Side-chain changes in an antibody Fv directed at the biofilm growth-associated repressor

The starting design is a 234-residue antibody Fv that sets its VH loops against a largely helical face of the biofilm growth-associated repressor, with VL lying over the neighbouring strands and loops. All structures and binding effects described here are computed predictions, not measurements.

Target: MVNEMRDDTRPHMTREDMEKRANEVANLLKTLSHPVRLMLVCTLVEGEFSVGELEQQIGIGQPTLSQQLGVLRESGIVETRRNIKQIFYRLTEAKAAQLVNALYTIFCAQEKQA

Starting design: VH: QVQLQQSGPRLVRPSQTLSLTCAISGDSIDDDLNFWSWIRQSPSRGLEWLGRTFLFLLGRNDYAVSVKSRITVNPDTSRNQFTLQLNSVTPEDTALYYCARSNFFPRDNTFDYWGQGTLVTVSS VL: QSALTQPASVSGSPGQSITISCTGTSSDIGDLRFVSWYQQHPDKAPKVLLYDDSERPSGVSSRFSGSKSGNTASLTISGLQAEDQADYHCSSRVPGLVAVFGGGTKLTVL

This is the structural model for those sequences.
Amino acid sequence: MVNEMRDDTRPHMTREDMEKRANEVANLLKTLSHPVRLMLVCTLVEGEFSVGELEQQIGIGQPTLSQQLGVLRESGIVETRRNIKQIFYRLTEAKAAQLVNALYTIFCAQEKQA
Amino acid sequence: QVQLQQSGPRLVRPSQTLSLTCAISGDSIDDDLNFWSWIRQSPSRGLEWLGRTFLFLLGRNDYAVSVKSRITVNPDTSRNQFTLQLNSVTPEDTALYYCARSNFFPRDNTFDYWGQGTLVTVSS
Amino acid sequence: QSALTQPASVSGSPGQSITISCTGTSSDIGDLRFVSWYQQHPDKAPKVLLYDDSERPSGVSSRFSGSKSGNTASLTISGLQAEDQADYHCSSRVPGLVAVFGGGTKLTVL
């Protein structure tokens, strides 16, 4: 076989691999299936923010903001870091950022491109 | 390996537009999670972030307040490059201009790849 | 003027440790902000040394360390070497701007 490997147009996956991937995607979609959580991920793609900064950016107050951040944290999509006075949130799952980018392109492209 | 290669004129007359280009190799300008910035350096002000462009979330530009009325940063996906336009320049815009990349991981205030720099002199 | 204040110059002898400070307001560099440090040799672009106050990118020597207390961030270079002679810049992310920078510190290795 020469150095060039023939590549199929799609990756070859077993049925078990496809089911595992589908479960991962379904869980991520379930976690993102809330308007506030979508807005949080869109905001957090731009960087790390304190809770106060997130409240100002998306206009959602307590206790709802902290509840939705908690769901994202428990699902492994965001992590926290804190100094003495505040808690900061950042995305830890690149697939969540990439998925939200794809969704934004699908749903918002006609308003911006058309 | 990611490289940023700058080009553009080194002498600009007052009141004209400063234009610089940053060509990207080893990466794609429309890759997810990357921000593309212009930063300048002068003896009086040190390093100064001017603005950025990014293409995810249908794209956006962000500009420093100090230059917001005069600056435009334009991506060009077909040429894999981005440009700086700074209008109505004065001698205070004389500086060494850099393009730089930052990305989502690590923190977005970290510039991991820089162009070679272009010293632009604004003078009659 | 720079939003962050650094000493204009510092010096040290090979093998010693030196510290470069970076000070600003609580809104620019306080407990709510995270600091990056850049090294810049003459006629070269800056290179990231530290981010998130104290984290080192891959390939940066453990001789470089960072800390922040109150409104002052510090870069410490231990085991000073001739190659460390360069300019050093701190930066911070602030609301409404992607980054602000200090005025820079010239390190001379005697």

Numbering is sequential along each chain. VH Phe56, Leu57 and Phe104 gather around target Val45, while VH Arg60 and Arg107 form salt bridges with target Glu46 and Glu48, respectively. VL touches the target around Arg81, Asn83 and Phe88.

The first mutant combines VH L57W and VL D52H. VH Leu57 rests against target Val45, Asn101 and Tyr104, and VL Asp52 pairs with target Arg81. In this variant, the predicted interaction with the target is greatly weakened. No reliable binding arrangement emerges. The bulky indole may crowd the helices, or losing the salt bridge may be costly, but the two effects cannot be separated.

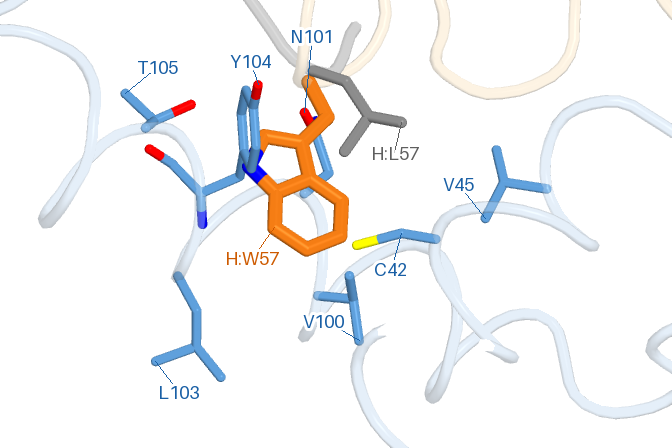
VH L57W laid onto the earlier design's pose near target Val45, Asn101 and Tyr104, with the old side chain gray, the new one orange and target residues blue. The close-ups each come from a single predicted structure, whose polar contacts are dashed; a bond that most other predictions lack is treated as absent in the text.

The next mutant pairs VH F104Y with VL D52E, altering a ring that touches target Leu44, Val45 and Leu91 and the aspartate that bridges to target Arg81. When these are introduced into the starting design, modelled binding improves greatly, and both are kept. VH Tyr104 retains the nonpolar contacts, extends to target Gly47 and Arg90, and hydrogen-bonds to the target backbone at Leu44 and Leu91. VL Glu52 has no stable partner in this model. A hydroxyl that satisfies backbone groups beside a nonpolar patch is a plausible explanation, although neither change is tested alone.

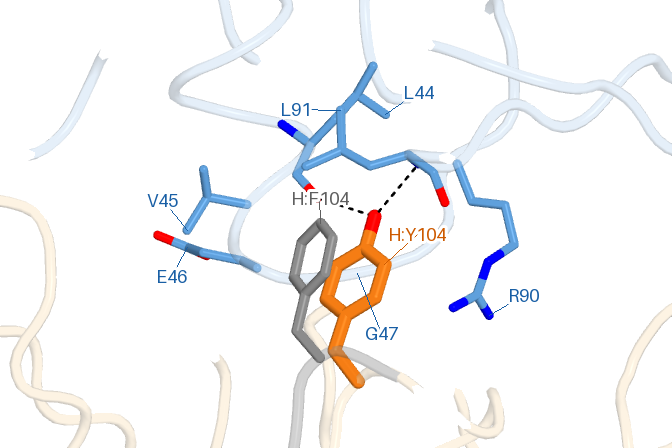
VH F104Y among target Leu44, Val45, Gly47, Arg90 and Leu91.

VH R107Y replaces an arginine that now pairs with target Glu79 and lies near the like charges of target Arg81 and Arg90. With this change, the binder is expected to bind much less tightly, so arginine stays. The tyrosine hydrogen-bonds to target Glu48 and leans on target Arg90, but the salt bridge goes, as does some packing by VH Phe54 and Phe56. A flexible cation may suit the nearby acidic residues better than a neutral ring.

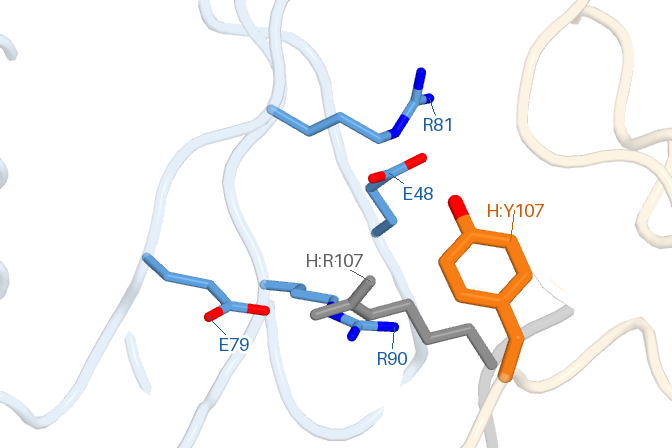
VH R107Y with target Glu48, Glu79, Arg81 and Arg90.

VH L55Y and L58V come together. VH Leu55 has no persistent contact, whereas VH Leu58 stretches along target Tyr104, Thr105, Cys108, Ala109 and Lys112. This mutant is predicted to bind less avidly than the best design so far and is set aside. VH Tyr55 finds no partner, and VH Val58 reaches only target Tyr104. Valine is probably too short to cover the helix end, though the tyrosine may share the cost.

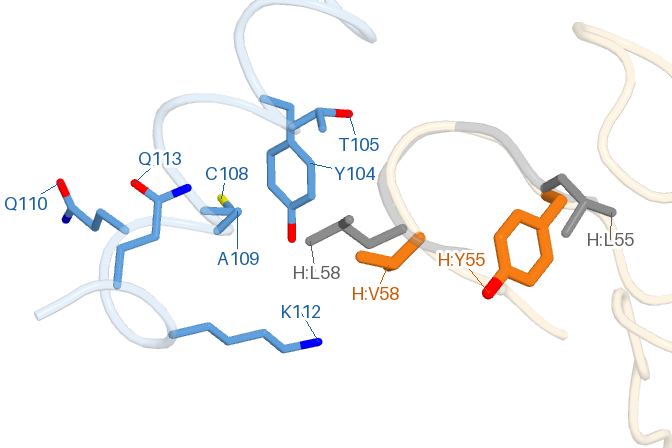
VH L58V and L55Y with target Tyr104, Thr105, Cys108 and Ala109.

Another mutant carries VH F56Y and VL I29G. VH Phe56 lies against target Val45, Ala97, Gln98 and Asn101, while VL Ile29 makes no lasting contact. According to the prediction, the pair makes the binder better at holding the target, and both are carried forward. The tyrosine keeps the same neighbours, and the glycine remains unengaged. Elsewhere, hydrogen bonds appear from VH Arg52 to the backbone of target Glu46 and from the VL Leu32 backbone to target Asn83, while VH Arg107 releases target Glu79. The loops may be resettling in response to either change.

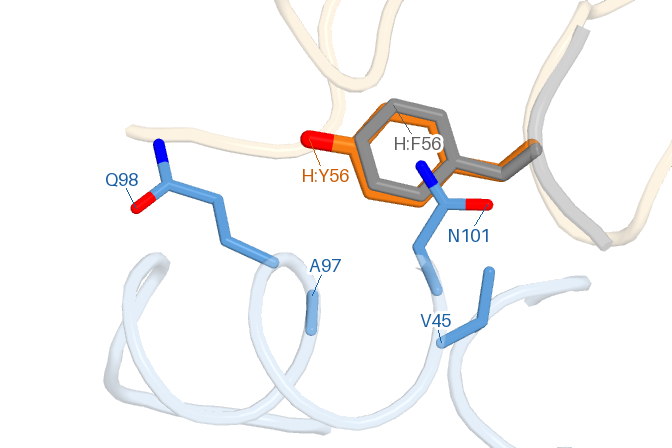
VH F56Y beside target Val45, Ala97, Gln98 and Asn101.

VL P95Y and L97H alter a proline that grazes target Glu53 and a leucine with no regular partner. Together they leave the binder's predicted affinity about the same, and neither is kept. The tyrosine also only grazes target Glu53, and the histidine meets target Phe49, apparently too peripheral a contact to matter.

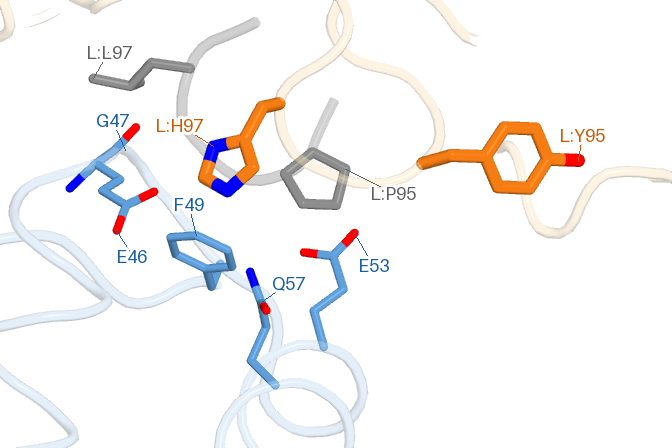
VL P95Y and L97H near target Phe49 and Glu53, with the old binder laid onto the new pose.

VH F105I replaces a ring that spans target Leu91, Thr92, Glu93 and Ala94. In this mutant, the computed interaction is much weaker, and phenylalanine is retained. Isoleucine touches only target Leu91, suggesting that hydrophobicity is not enough and that this stretch needs a broad, flat side chain.

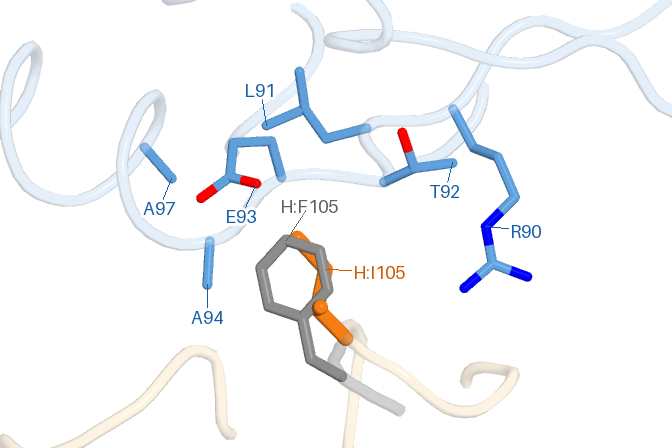
VH F105I beside target Leu91, Thr92, Glu93 and Ala94.

VH F105I is then combined with VH L58P, altering both that ring and the leucine on target Tyr104, Thr105, Cys108 and Ala109. When both enter the best design so far, predicted binding declines sharply, and they are dropped. The Fv cannot be placed with confidence, perhaps because two separate nonpolar footholds are disturbed at once.

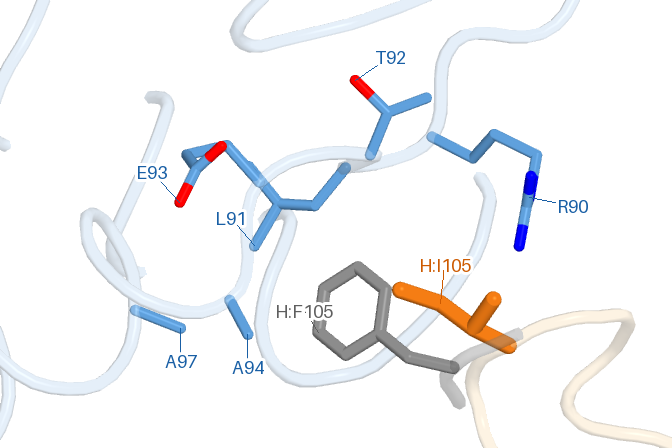
VH F105I from the double mutant, with target Arg90 through Ala94 and Ala97.

VH L55N changes a leucine that has no stable contact with the target. With asparagine here, the binder is expected to bind far less tightly, so leucine remains. The new side chain just brushes target Asn101, while VH Leu58, Arg60 and Phe105 lose their contacts with target Cys108, Tyr104 and Glu93, respectively. Direct contacts at this position do not explain so large an effect; the leucine may help shape its loop.

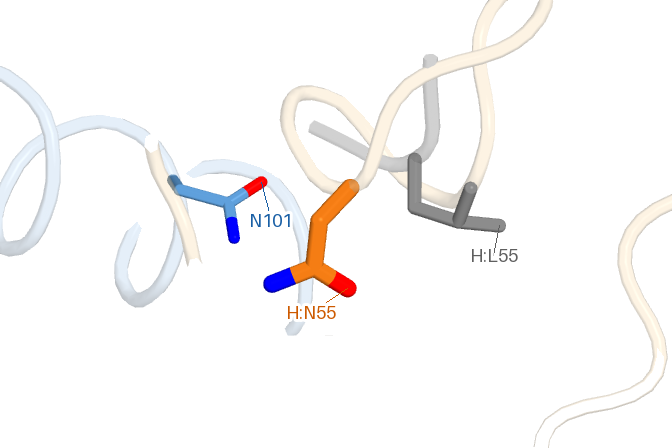
VH L55N near target Asn101.

VH F105R puts a charge in place of the ring lying along target Leu91 to Ala94. The mutant is predicted to bind much less avidly than the best design so far and is not kept. It yields no dependable pose. As with isoleucine, lost aromatic packing is a likely cause, possibly compounded by the cost of stripping water from arginine.

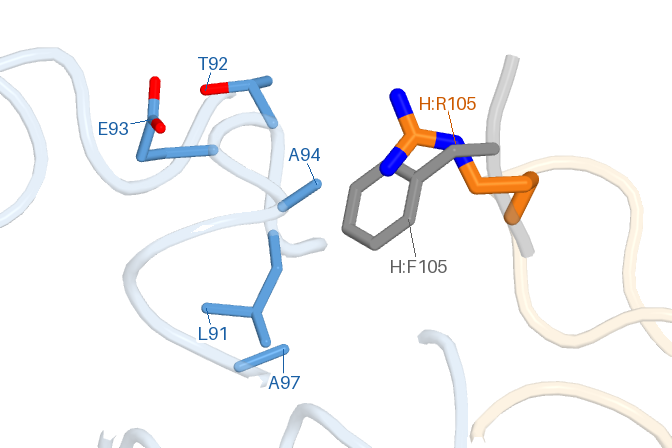
VH F105R with target Leu91 through Ala94 and Ala97.

VL F34P replaces a ring that touches target Glu48, Arg81, Asn83 and Phe88. The prediction is that this makes the binder better at holding the target, and proline is adopted. It contacts only target Arg81. VH Phe54 gains packing against target Val45 and VL Asp31 against target Asn83, while some VL polar links to target Arg81 and Asn83 disappear. The contacts do not readily explain the gain; proline may stiffen the loop in a useful shape.

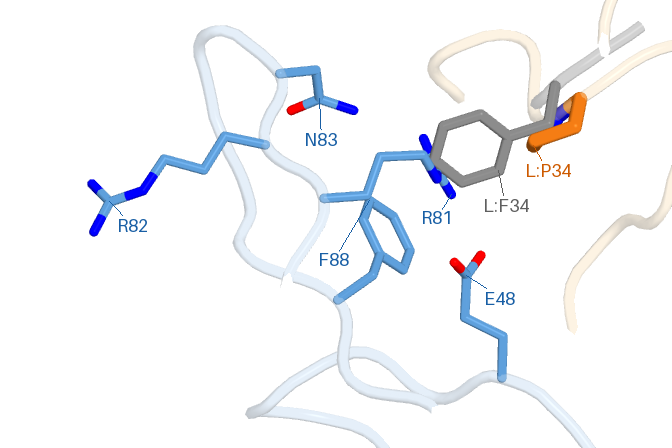
VL F34P with target Glu48, Arg81, Asn83 and Phe88.

VH L58P, now alone, replaces the leucine covering target Tyr104, Thr105, Cys108 and Ala109. The change greatly decreases the binder's computed affinity and is discarded. Proline meets only target Tyr104, through packing and a backbone hydrogen bond, and VH Arg60 loses its hydrogen bond to that residue. As with valine, shorter reach is the probable drawback.

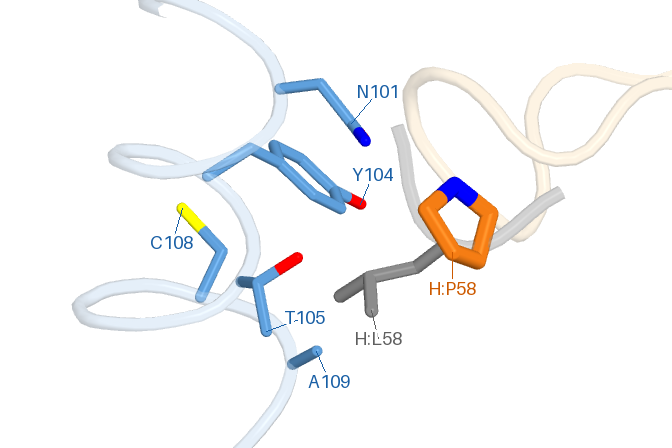
VH L58P beside target Tyr104, Thr105, Cys108 and Ala109.

VH F105I returns in the design carrying VL Pro34, where the ring still spans target Leu91 to Ala94. The modelled interaction is again greatly weakened, and phenylalanine stays. Isoleucine now touches only target Thr92, supporting the view that it cannot cover the whole segment.

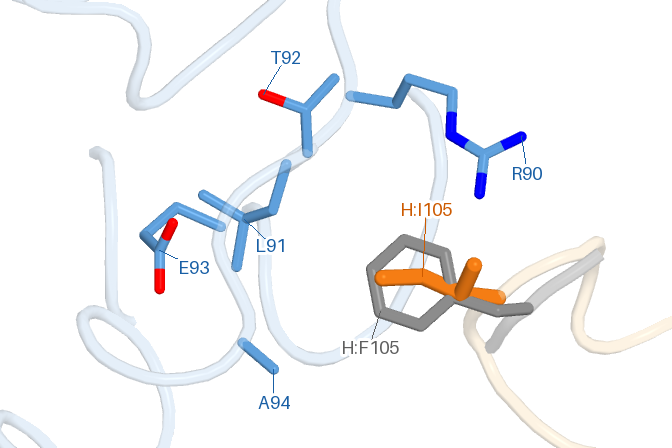
VH F105I with target Arg90 through Ala94.

VL P95D places an acid where proline skims target Glu53. When it is introduced into the best design so far, predicted binding holds roughly steady, and proline is retained. Aspartate likewise makes only glancing contact, probably too little for the like charges to matter.

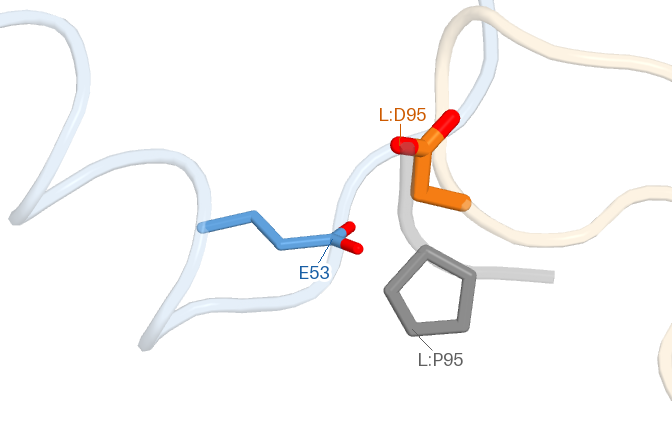
VL P95D near target Glu53.

VH L33E and VL P34Y alter a leucine resting on target Ala94 and Ala97 and the proline against target Arg81. With both, the binder is expected to bind far less tightly, and neither is adopted. No trustworthy complex is obtained. A carboxylate would plausibly sit poorly against two alanines, and tyrosine may undo the benefit of proline, but their shares are unknown.

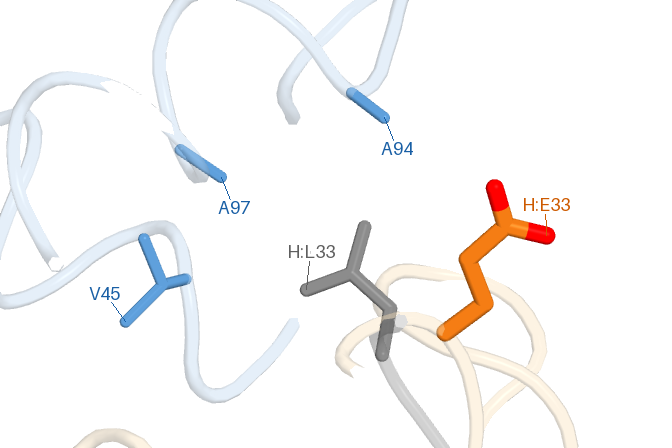
VH L33E laid onto the earlier design's pose near target Val45, Ala94 and Ala97.

The best design overall carries VH F56Y and F104Y with VL I29G, F34P and D52E. It is predicted to bind far better than the starting design, and its interface is modelled with confidence.

Final design: VH: QVQLQQSGPRLVRPSQTLSLTCAISGDSIDDDLNFWSWIRQSPSRGLEWLGRTFLYLLGRNDYAVSVKSRITVNPDTSRNQFTLQLNSVTPEDTALYYCARSNYFPRDNTFDYWGQGTLVTVSS VL: QSALTQPASVSGSPGQSITISCTGTSSDGGDLRPVSWYQQHPDKAPKVLLYEDSERPSGVSSRFSGSKSGNTASLTISGLQAEDQADYHCSSRVPGLVAVFGGGTKLTVL

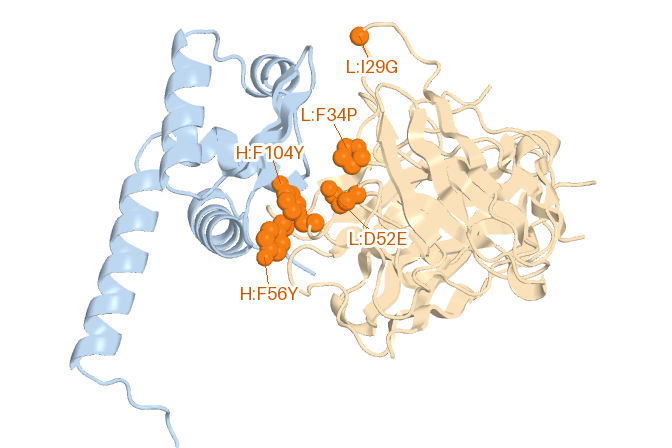
The final complex, with the target pale blue, the binder pale orange and side chains that differ from the start as orange spheres.

Against this target, the predictions favor a nonpolar and aromatic core supplied by VH. Tyrosine at VH 104 packs by target Val45 and bonds to the surrounding backbone, phenylalanine at VH 105 covers target Leu91 to Ala94, and leucines at VH 33, 57 and 58 line the helices alongside tyrosine at VH 56. The evidence is most direct for VH Phe105 and Leu58, as the others change only in pairs. Around this core, the models favor arginines facing target glutamates, notably VH Arg107, along with leucine at VH 55 and proline at VL 34, possibly for loop shape. VL 95 tolerates varied side chains. The changes to avoid are those that shorten VH 58, remove the ring at VH 105, neutralize VH 107 or put a small polar residue at VH 55.